Client: The target is ribonuclease VapC from a Candidatus Bathyarchaeota archaeon.

Target sequence: MKILDTSVIIGILRGDSELKKLIEKLKGEEVATTVLTYFEIFSRIYHRNLKNEERMVRRMLRLMPILDFDEVAADKASEIMGKLLKIGKPINVIDAMISGIALANGIEEIITKDGDFKVIEEVCDELKINILNHQILRP

Starting nanobody: QVQLQESGGGLVQAGGSLRLSCKASGIVFDIASMTWYRQAPGKERELVALIIYDIFAKTVDSVKGRFTISRDNVQNTVYLEMNNLKPEDTAVYYCNAIMARGNDEYWGQGTQVTVSS

In silico complex, binder last:
Amino acid sequence: MKILDTSVIIGILRGDSELKKLIEKLKGEEVATTVLTYFEIFSRIYHRNLKNEERMVRRMLRLMPILDFDEVAADKASEIMGKLLKIGKPINVIDAMISGIALANGIEEIITKDGDFKVIEEVCDELKINILNHQILRP
Amino acid sequence: QVQLQESGGGLVQAGGSLRLSCKASGIVFDIASMTWYRQAPGKERELVALIIYDIFAKTVDSVKGRFTISRDNVQNTVYLEMNNLKPEDTAVYYCNAIMARGNDEYWGQGTQVTVSS
Repeated sequence: MKILDTSVIIGILRGDSELKKLIEKLKGEEVATTVLTYFEIFSRIYHRNLKNEERMVRRMLRLMPILDFDEVAADKASEIMGKLLKIGKPINVIDAMISGIALANGIEEIITKDGDFKVIEEVCDELKINILNHQILRP
Repeated sequence: QVQLQESGGGLVQAGGSLRLSCKASGIVFDIASMTWYRQAPGKERELVALIIYDIFAKTVDSVKGRFTISRDNVQNTVYLEMNNLKPEDTAVYYCNAIMARGNDEYWGQGTQVTVSS
């Protein structure tokens, strides 16, 4: 099972062509997302009243697990952020929390478009961060 | 005006196969998210399969491995391939279309699928 972060879910909603190869490669693989991705996406949906984006996301999330942020995930996320602070490389709080969710669920891979996620590998051997190209592929 | 026309339903024996089609007109099909729903007698309409553009296609677990959603952007058509059909798949199947930047949701009139034991 692999976690798709907020940037990947948003990329699917927008039809980013760079995701075609990823989704084909993930065919038959189990994928999940997190309650933190839910929070980030729906904050925007409710702010701008995006009815059809809401429908698309709710349908997508009916078809994959949404992983919780519990006490075990909080402890794992705190450990990651604490180590990153010691080396002067803190990351976005949501990204650290998503990584904690992965560890709490025994998930070894996070897929993201956010290059800043990669620094987690410097302090955590258990996670592989698969960074997608930030540039949109031209047809 | 937007029209969604389902076809390919009918009566089939358990273990059989059907291919549903939904032809769309009056929308920009390439950027439409297409969904199949079904409704059995006395039950609520339920999600069956979703395809977002050409990059995300999935079915619910109850039909996983038996049903496949696909699309043909040249024919402006979305398909539902249904294999190893069971009596519990008996329902009216509805096609649904939305575009992410719109507020409108479109439904077809439905096609009956009946699976006899």

Consultant: All structures and binding effects here are model predictions, with nothing measured.

Client: Numbering each chain sequentially, what does p.Tyr53Phe + p.Lys58Leu + p.Met99Ser + p.Asn103Asp do in the binder?

Consultant: Predicted binding is improved, and this mutant becomes the parent. In CDR2, Lys58 meets only target Leu63, whereas leucine also reaches Met60 and Met64, plausibly suiting that hydrophobic patch. Phe53 gives up tyrosine's contact with target Met56 and hydrogen bond to the Leu13 backbone, resting against Arg14 and Gly15. In CDR3, Ser99 adds a side-chain hydrogen bond to target Asn52, and Asp103 gains contact with target Lys51. No change can be credited alone.

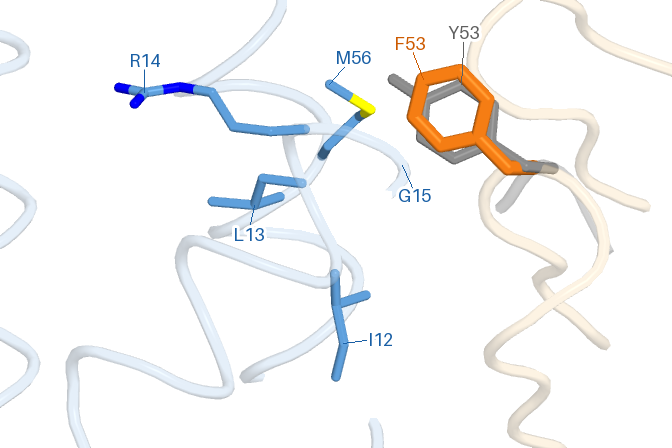
p.Tyr53Phe near target Leu13, Arg14, Gly15 and Met56, with the old side chain gray, the new one orange and target residues blue. These views use one predicted model apiece and draw its polar contacts as dashes; the discussion ignores those that don't recur across predictions.

Client: What about p.Thr35Trp?

Consultant: The predicted effect is strongly negative. The parent's Thr35, in CDR1, hydrogen-bonds to target Arg59, while the mutant has no reliable binding arrangement. Tryptophan may be too bulky here.

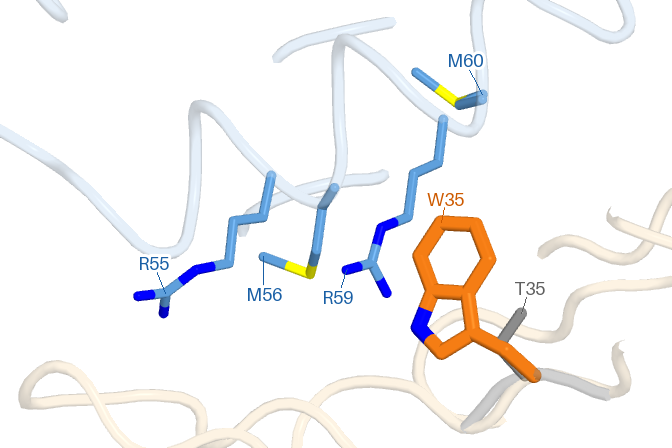
p.Thr35Trp beside target Arg55, Met56, Arg59 and Met60.

Client: And p.Ile55Tyr?

Consultant: Predicted binding is essentially unchanged, so the parent stays. This CDR2 side chain keeps touching target Gly15 and Lys20 and trades Ile12 for Ile23, apparently an even exchange of hydrophobic partners.

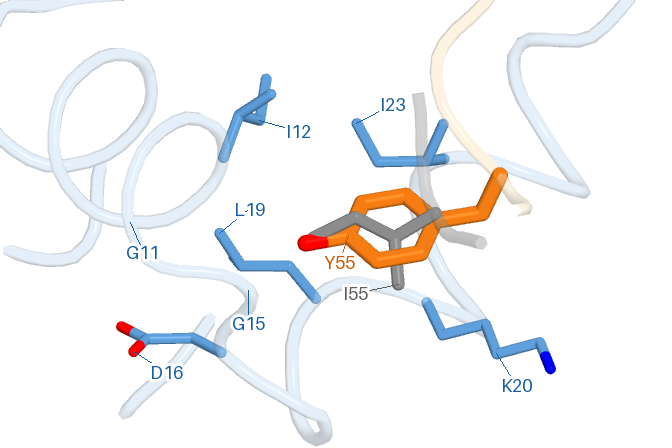
p.Ile55Tyr among target Ile12, Gly15, Lys20 and Ile23.

Client: How does p.Ala32Lys + p.Ile55Thr + p.Ser99Asn + p.Asp103Trp fare?

Consultant: Predicted binding is reduced. In CDR1, Lys32 swaps contact with target Met56 for a hydrogen bond to the Leu13 backbone. Binder Thr55 leaves target Ile12 and Gly15 for Ile23, and binder Trp103 leaves target Lys51 for Asn52, Glu53 and Met56. Binder positions 99 and 102 lose their hydrogen bonds to target Asn52, which may contribute.

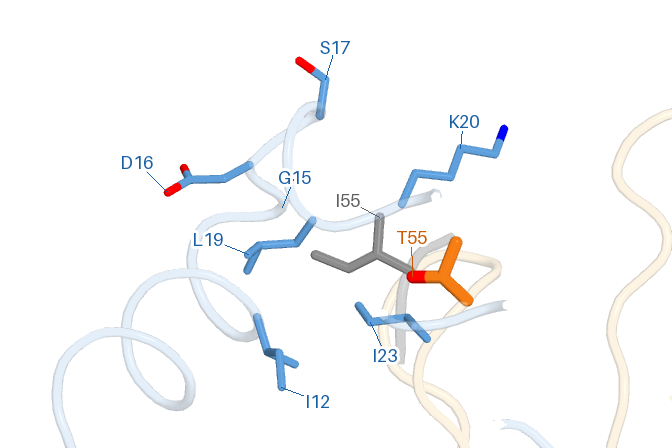
p.Ile55Thr with target Ile12, Gly15, Lys20 and Ile23.

Client: What happens with p.Phe53Met + p.Asp54Thr + p.Asn96Asp + p.Asp103Asn?

Consultant: Predicted binding is greatly reduced. Binder Met53 loses target Arg14, and neutral Thr54 cannot keep aspartate's salt bridge to target Lys20. Binder Asp96 turns a hydrogen bond with target Arg59 into a salt bridge, while position 103 keeps its contacts. The CDR2 losses may outweigh the new charge pair, though no change is isolated.

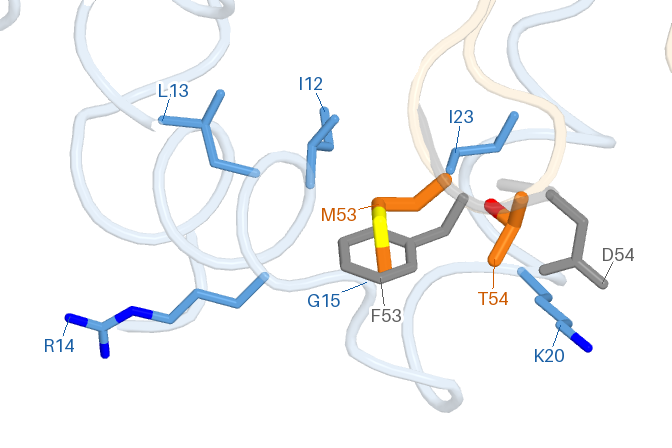
p.Phe53Met + p.Asp54Thr near target Arg14, Gly15 and Lys20.

Client: What does p.Asp103Lys do?

Consultant: Its predicted effect is negative. The backbone hydrogen bond to target Arg55 survives, but contact with target Lys51 goes, perhaps through repulsion between positive charges. Nearby, binder Asp104 loses its hydrogen bond to target Asn52, and binder Glu105 its salt bridge to target Arg55.

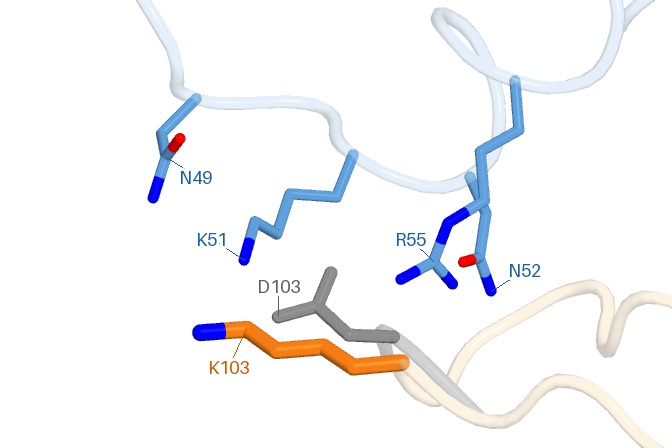
p.Asp103Lys beside target Lys51, Asn52 and Arg55.

Client: And p.Arg101Asn?

Consultant: Predicted binding is about the same, and the parent stands. This CDR3 arginine only grazes target Asn52 and asparagine finds no lasting partner, so little seems to be at stake.

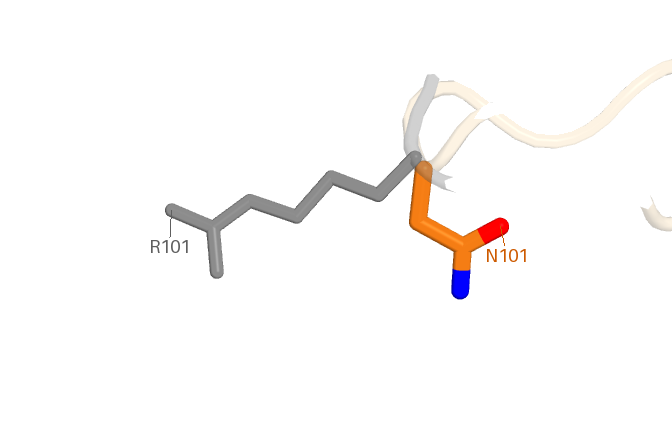
p.Arg101Asn, with no target residue close enough to draw.

Client: What about p.Phe53Gly + p.Leu58Pro + p.Ile98Met + p.Asp103Phe?

Consultant: The predicted effect is strongly negative, with no dependable complex to inspect. In the parent, Phe53 touches target Arg14 and Gly15, Leu58 covers the hydrophobic patch, and both CDR3 positions meet target Arg55. Glycine removes a ring and proline could distort CDR2, but the cause is unresolved.

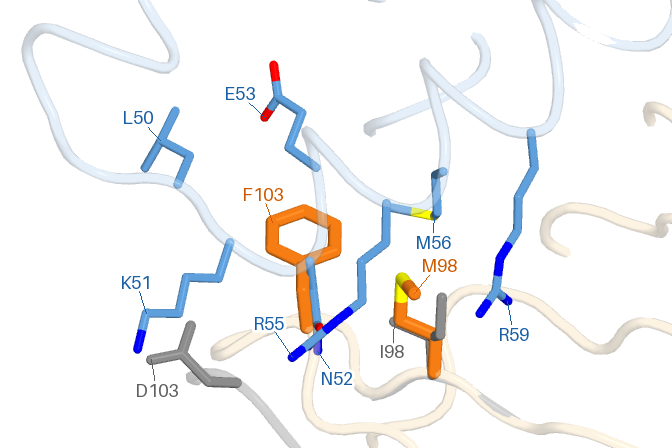
p.Ile98Met + p.Asp103Phe laid onto the parent's pose, near target Lys51, Asn52, Arg55 and Arg59.

Client: How about p.Ala32Pro + p.Thr35Asn + p.Asp54Ile + p.Leu58Pro?

Consultant: Predicted binding is sharply reduced, and the binder cannot be placed with confidence. The parent's residues here meet target Met56, Arg59, Lys20 and the hydrophobic patch, respectively. Isoleucine cannot form a salt bridge and prolines may strain the backbone, so several causes are possible.

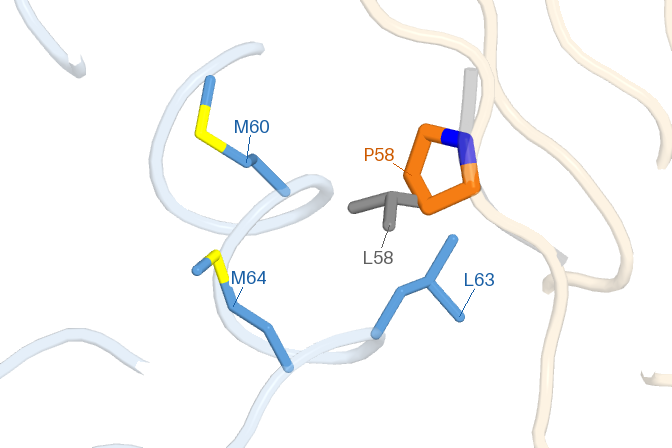
p.Leu58Pro with target Met60, Leu63 and Met64.

Client: What comes of p.Ala32Val + p.Ile55Asn + p.Ile98Ala + p.Asp103Glu?

Consultant: Predicted binding is roughly unchanged, so these changes are not kept. The binder shifts: Ala98 and Glu103 hardly reach the target, and Asn55 leaves its old partners for target Glu24. Meanwhile binder Val32, Leu50 and Ile52 gain target Ile12, Leu63 and Met60, respectively. That hydrophobic packing may offset the CDR3 losses.

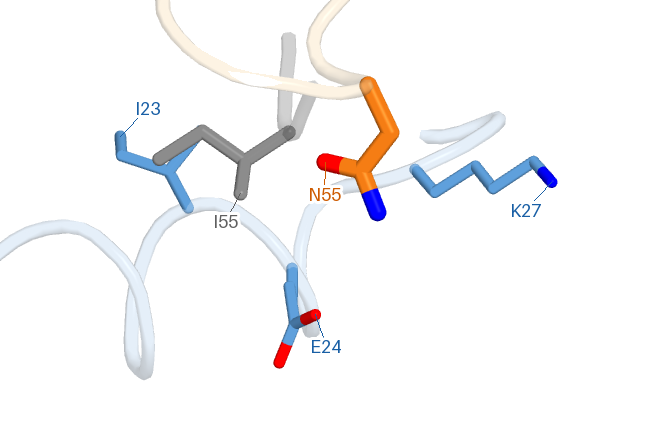
p.Ile55Asn near target Ile23, Glu24 and Lys27, with the parent laid onto the new pose.

Client: And p.Phe56Asp + p.Leu58Ile + p.Gly102Pro + p.Asp103Val?

Consultant: The predicted effect is severely negative, and no credible pose emerges. The parent's Phe56, in CDR2, nestles among target Leu4, Ile12, Ile23 and Met60, where burying a charge would probably be costly. The accompanying changes could also disturb contacts with the hydrophobic patch and target Lys51 and Asn52.

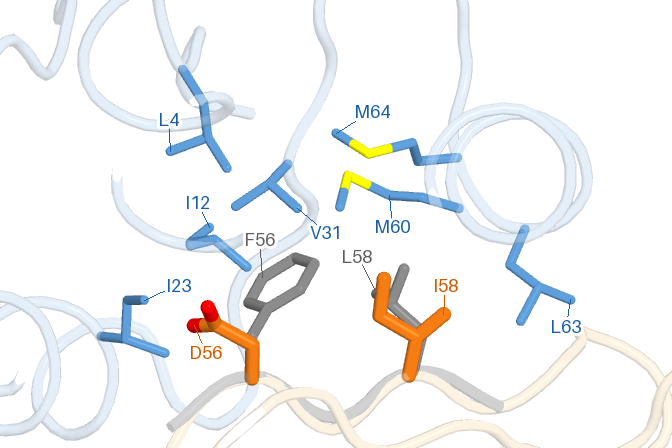
p.Phe56Asp + p.Leu58Ile laid onto the parent's pose, among target Leu4, Ile12, Ile23, Met60 and Leu63.

Client: What does p.Ile98Leu do?

Consultant: The predicted effect is positive, making this mutant the parent. Like isoleucine, Leu98 lies against target Asn52, Arg55 and Arg59. Elsewhere, binder Phe56 gains target Val31 and Met64, and binder Leu50 gains target Leu63, although binder Gly102 loses its hydrogen bond to target Asn52. Leucine's different branching may let the interface settle more snugly.

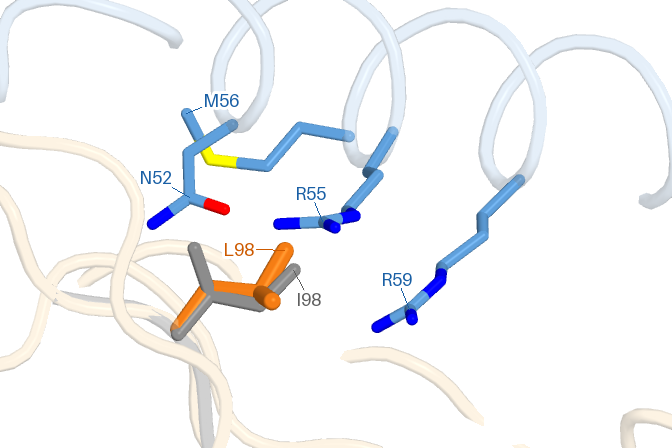
p.Ile98Leu beside target Asn52, Arg55, Met56 and Arg59.

Client: How does p.Leu58Tyr fare?

Consultant: Predicted binding is greatly reduced. Tyrosine keeps target Leu63 but loses Met60 and Met64, and binder Phe56 parts from target Leu4, Ile23 and Val31. The larger, polar-tipped ring probably fits the patch poorly and unsettles its neighbor.

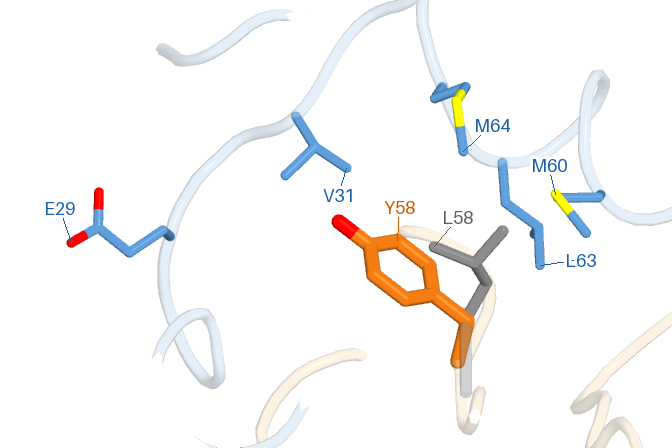
p.Leu58Tyr near target Val31, Met60, Leu63 and Met64.

Client: What about p.Leu98Gln?

Consultant: It has a large negative predicted effect. Glutamine still touches target Arg55, but replaces packing with hydrogen bonds to Arg59 and the Asn52 backbone. Binder Ser99 and Asp103 lose their side-chain hydrogen bonds to target Asn52 and Lys51, respectively. A polar group here may disrupt more than it adds.

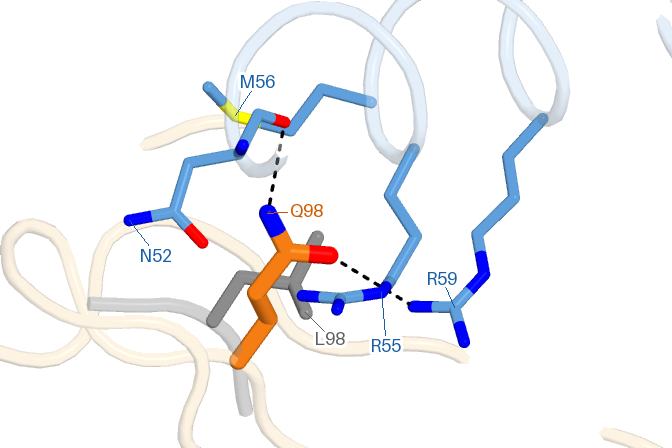
p.Leu98Gln with target Asn52, Arg55, Met56 and Arg59.

Client: And p.Leu58Lys + p.Leu98Ile + p.Ala100Lys + p.Asp103Asn?

Consultant: Predicted binding is much reduced. Binder Lys58 loses target Met60 and Met64, and binder Phe56 loses target Leu4 and Ile23, echoing the Tyr58 mutant. In CDR3, Asn103 lacks the hydrogen bond to the target's Lys51 backbone, Ile98 adds target Met56, and position 100 has no stable contact either way. Poorer hydrophobic packing is a plausible contributor.

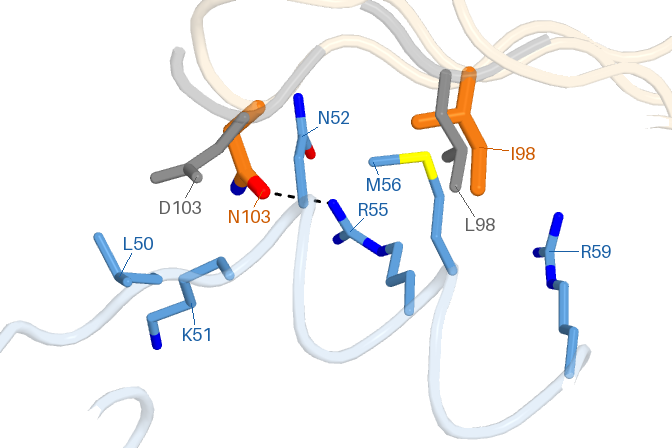
p.Leu98Ile + p.Asp103Asn near target Lys51, Asn52, Arg55 and Met56.

Client: What happens with p.Thr59Ile?

Consultant: The predicted effect is strongly negative. Both side chains merely brush target Leu63 from CDR2. Binder Asp103 loses its hydrogen bond to the target's Lys51 backbone, but the contacts do not explain so large a drop.

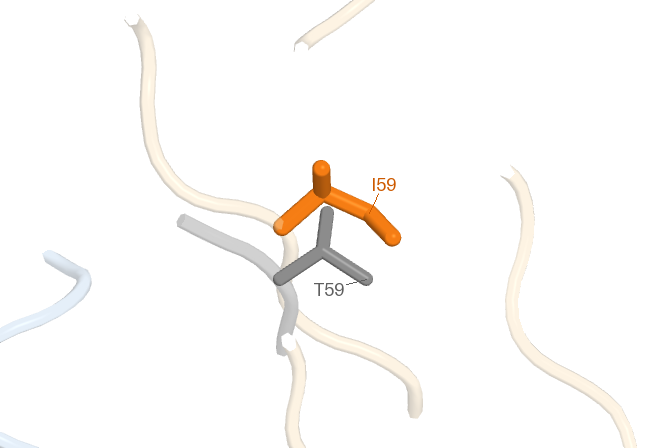
p.Thr59Ile, with no target residue near enough to show.

Client: How about p.Asp54Trp + p.Phe56Leu + p.Leu98Gln + p.Asp103Leu?

Consultant: Predicted binding is heavily reduced, leaving no trustworthy pose. The mutant removes the aspartates that engage target Lys20 and Lys51, along with the ring that sits among the target's hydrophobic residues. It also carries Gln98, already unfavorable alone.

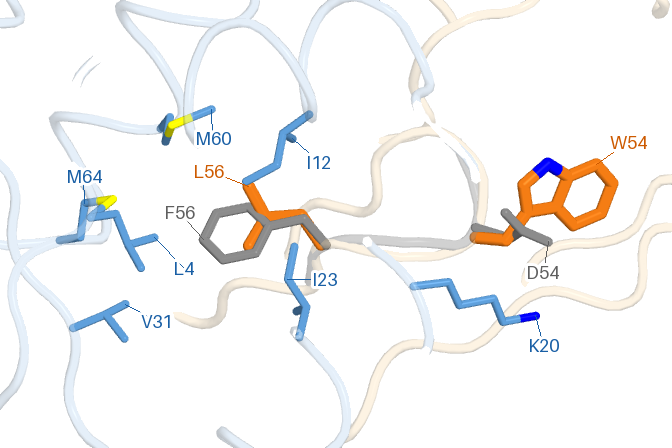
p.Asp54Trp + p.Phe56Leu laid onto the parent's pose, among target Ile12, Lys20, Ile23 and Met60.

Client: Which design is best overall?

Consultant: The one carrying p.Tyr53Phe + p.Lys58Leu + p.Ile98Leu + p.Met99Ser + p.Asn103Asp. Its predicted binding is greatly improved over the start, and its interface is modelled with confidence.

Final sequence: QVQLQESGGGLVQAGGSLRLSCKASGIVFDIASMTWYRQAPGKERELVALIIFDIFALTVDSVKGRFTISRDNVQNTVYLEMNNLKPEDTAVYYCNALSARGDDEYWGQGTQVTVSS

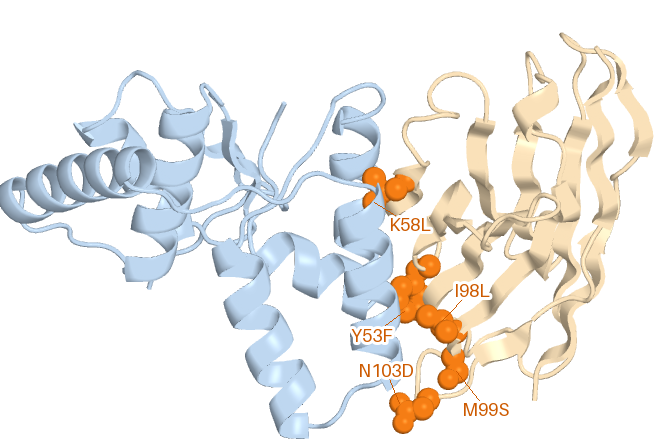
The whole final complex, with the target pale blue, the binder pale orange and side chains differing from the start as orange spheres.

Client: What does this target want from a binder?

Consultant: The predictions favor hydrophobic packing flanked by polar contacts. In CDR2, that means aromatic Phe56 among target Leu4, Ile12, Ile23 and Val31, and Leu58 against target Met60, Leu63 and Met64. In CDR3, they favor nonpolar Leu98 along target Arg55 and Arg59, with small Ser99 hydrogen-bonding to target Asn52. The binder's acidic Asp54, Asp103 and Glu105 face the target's Lys20, Lys51 and those arginines, respectively, while binder Tyr37 and Asn96 hydrogen-bond to target Arg59.

Binder positions 55 and 101 show some tolerance. The predictions argue against tryptophan at 35, tyrosine at 58, isoleucine at 59, glutamine at 98 and lysine at 103. Prolines in the binding loops and charges at 56 or 58 also look unfavorable, though that evidence comes only from combined changes.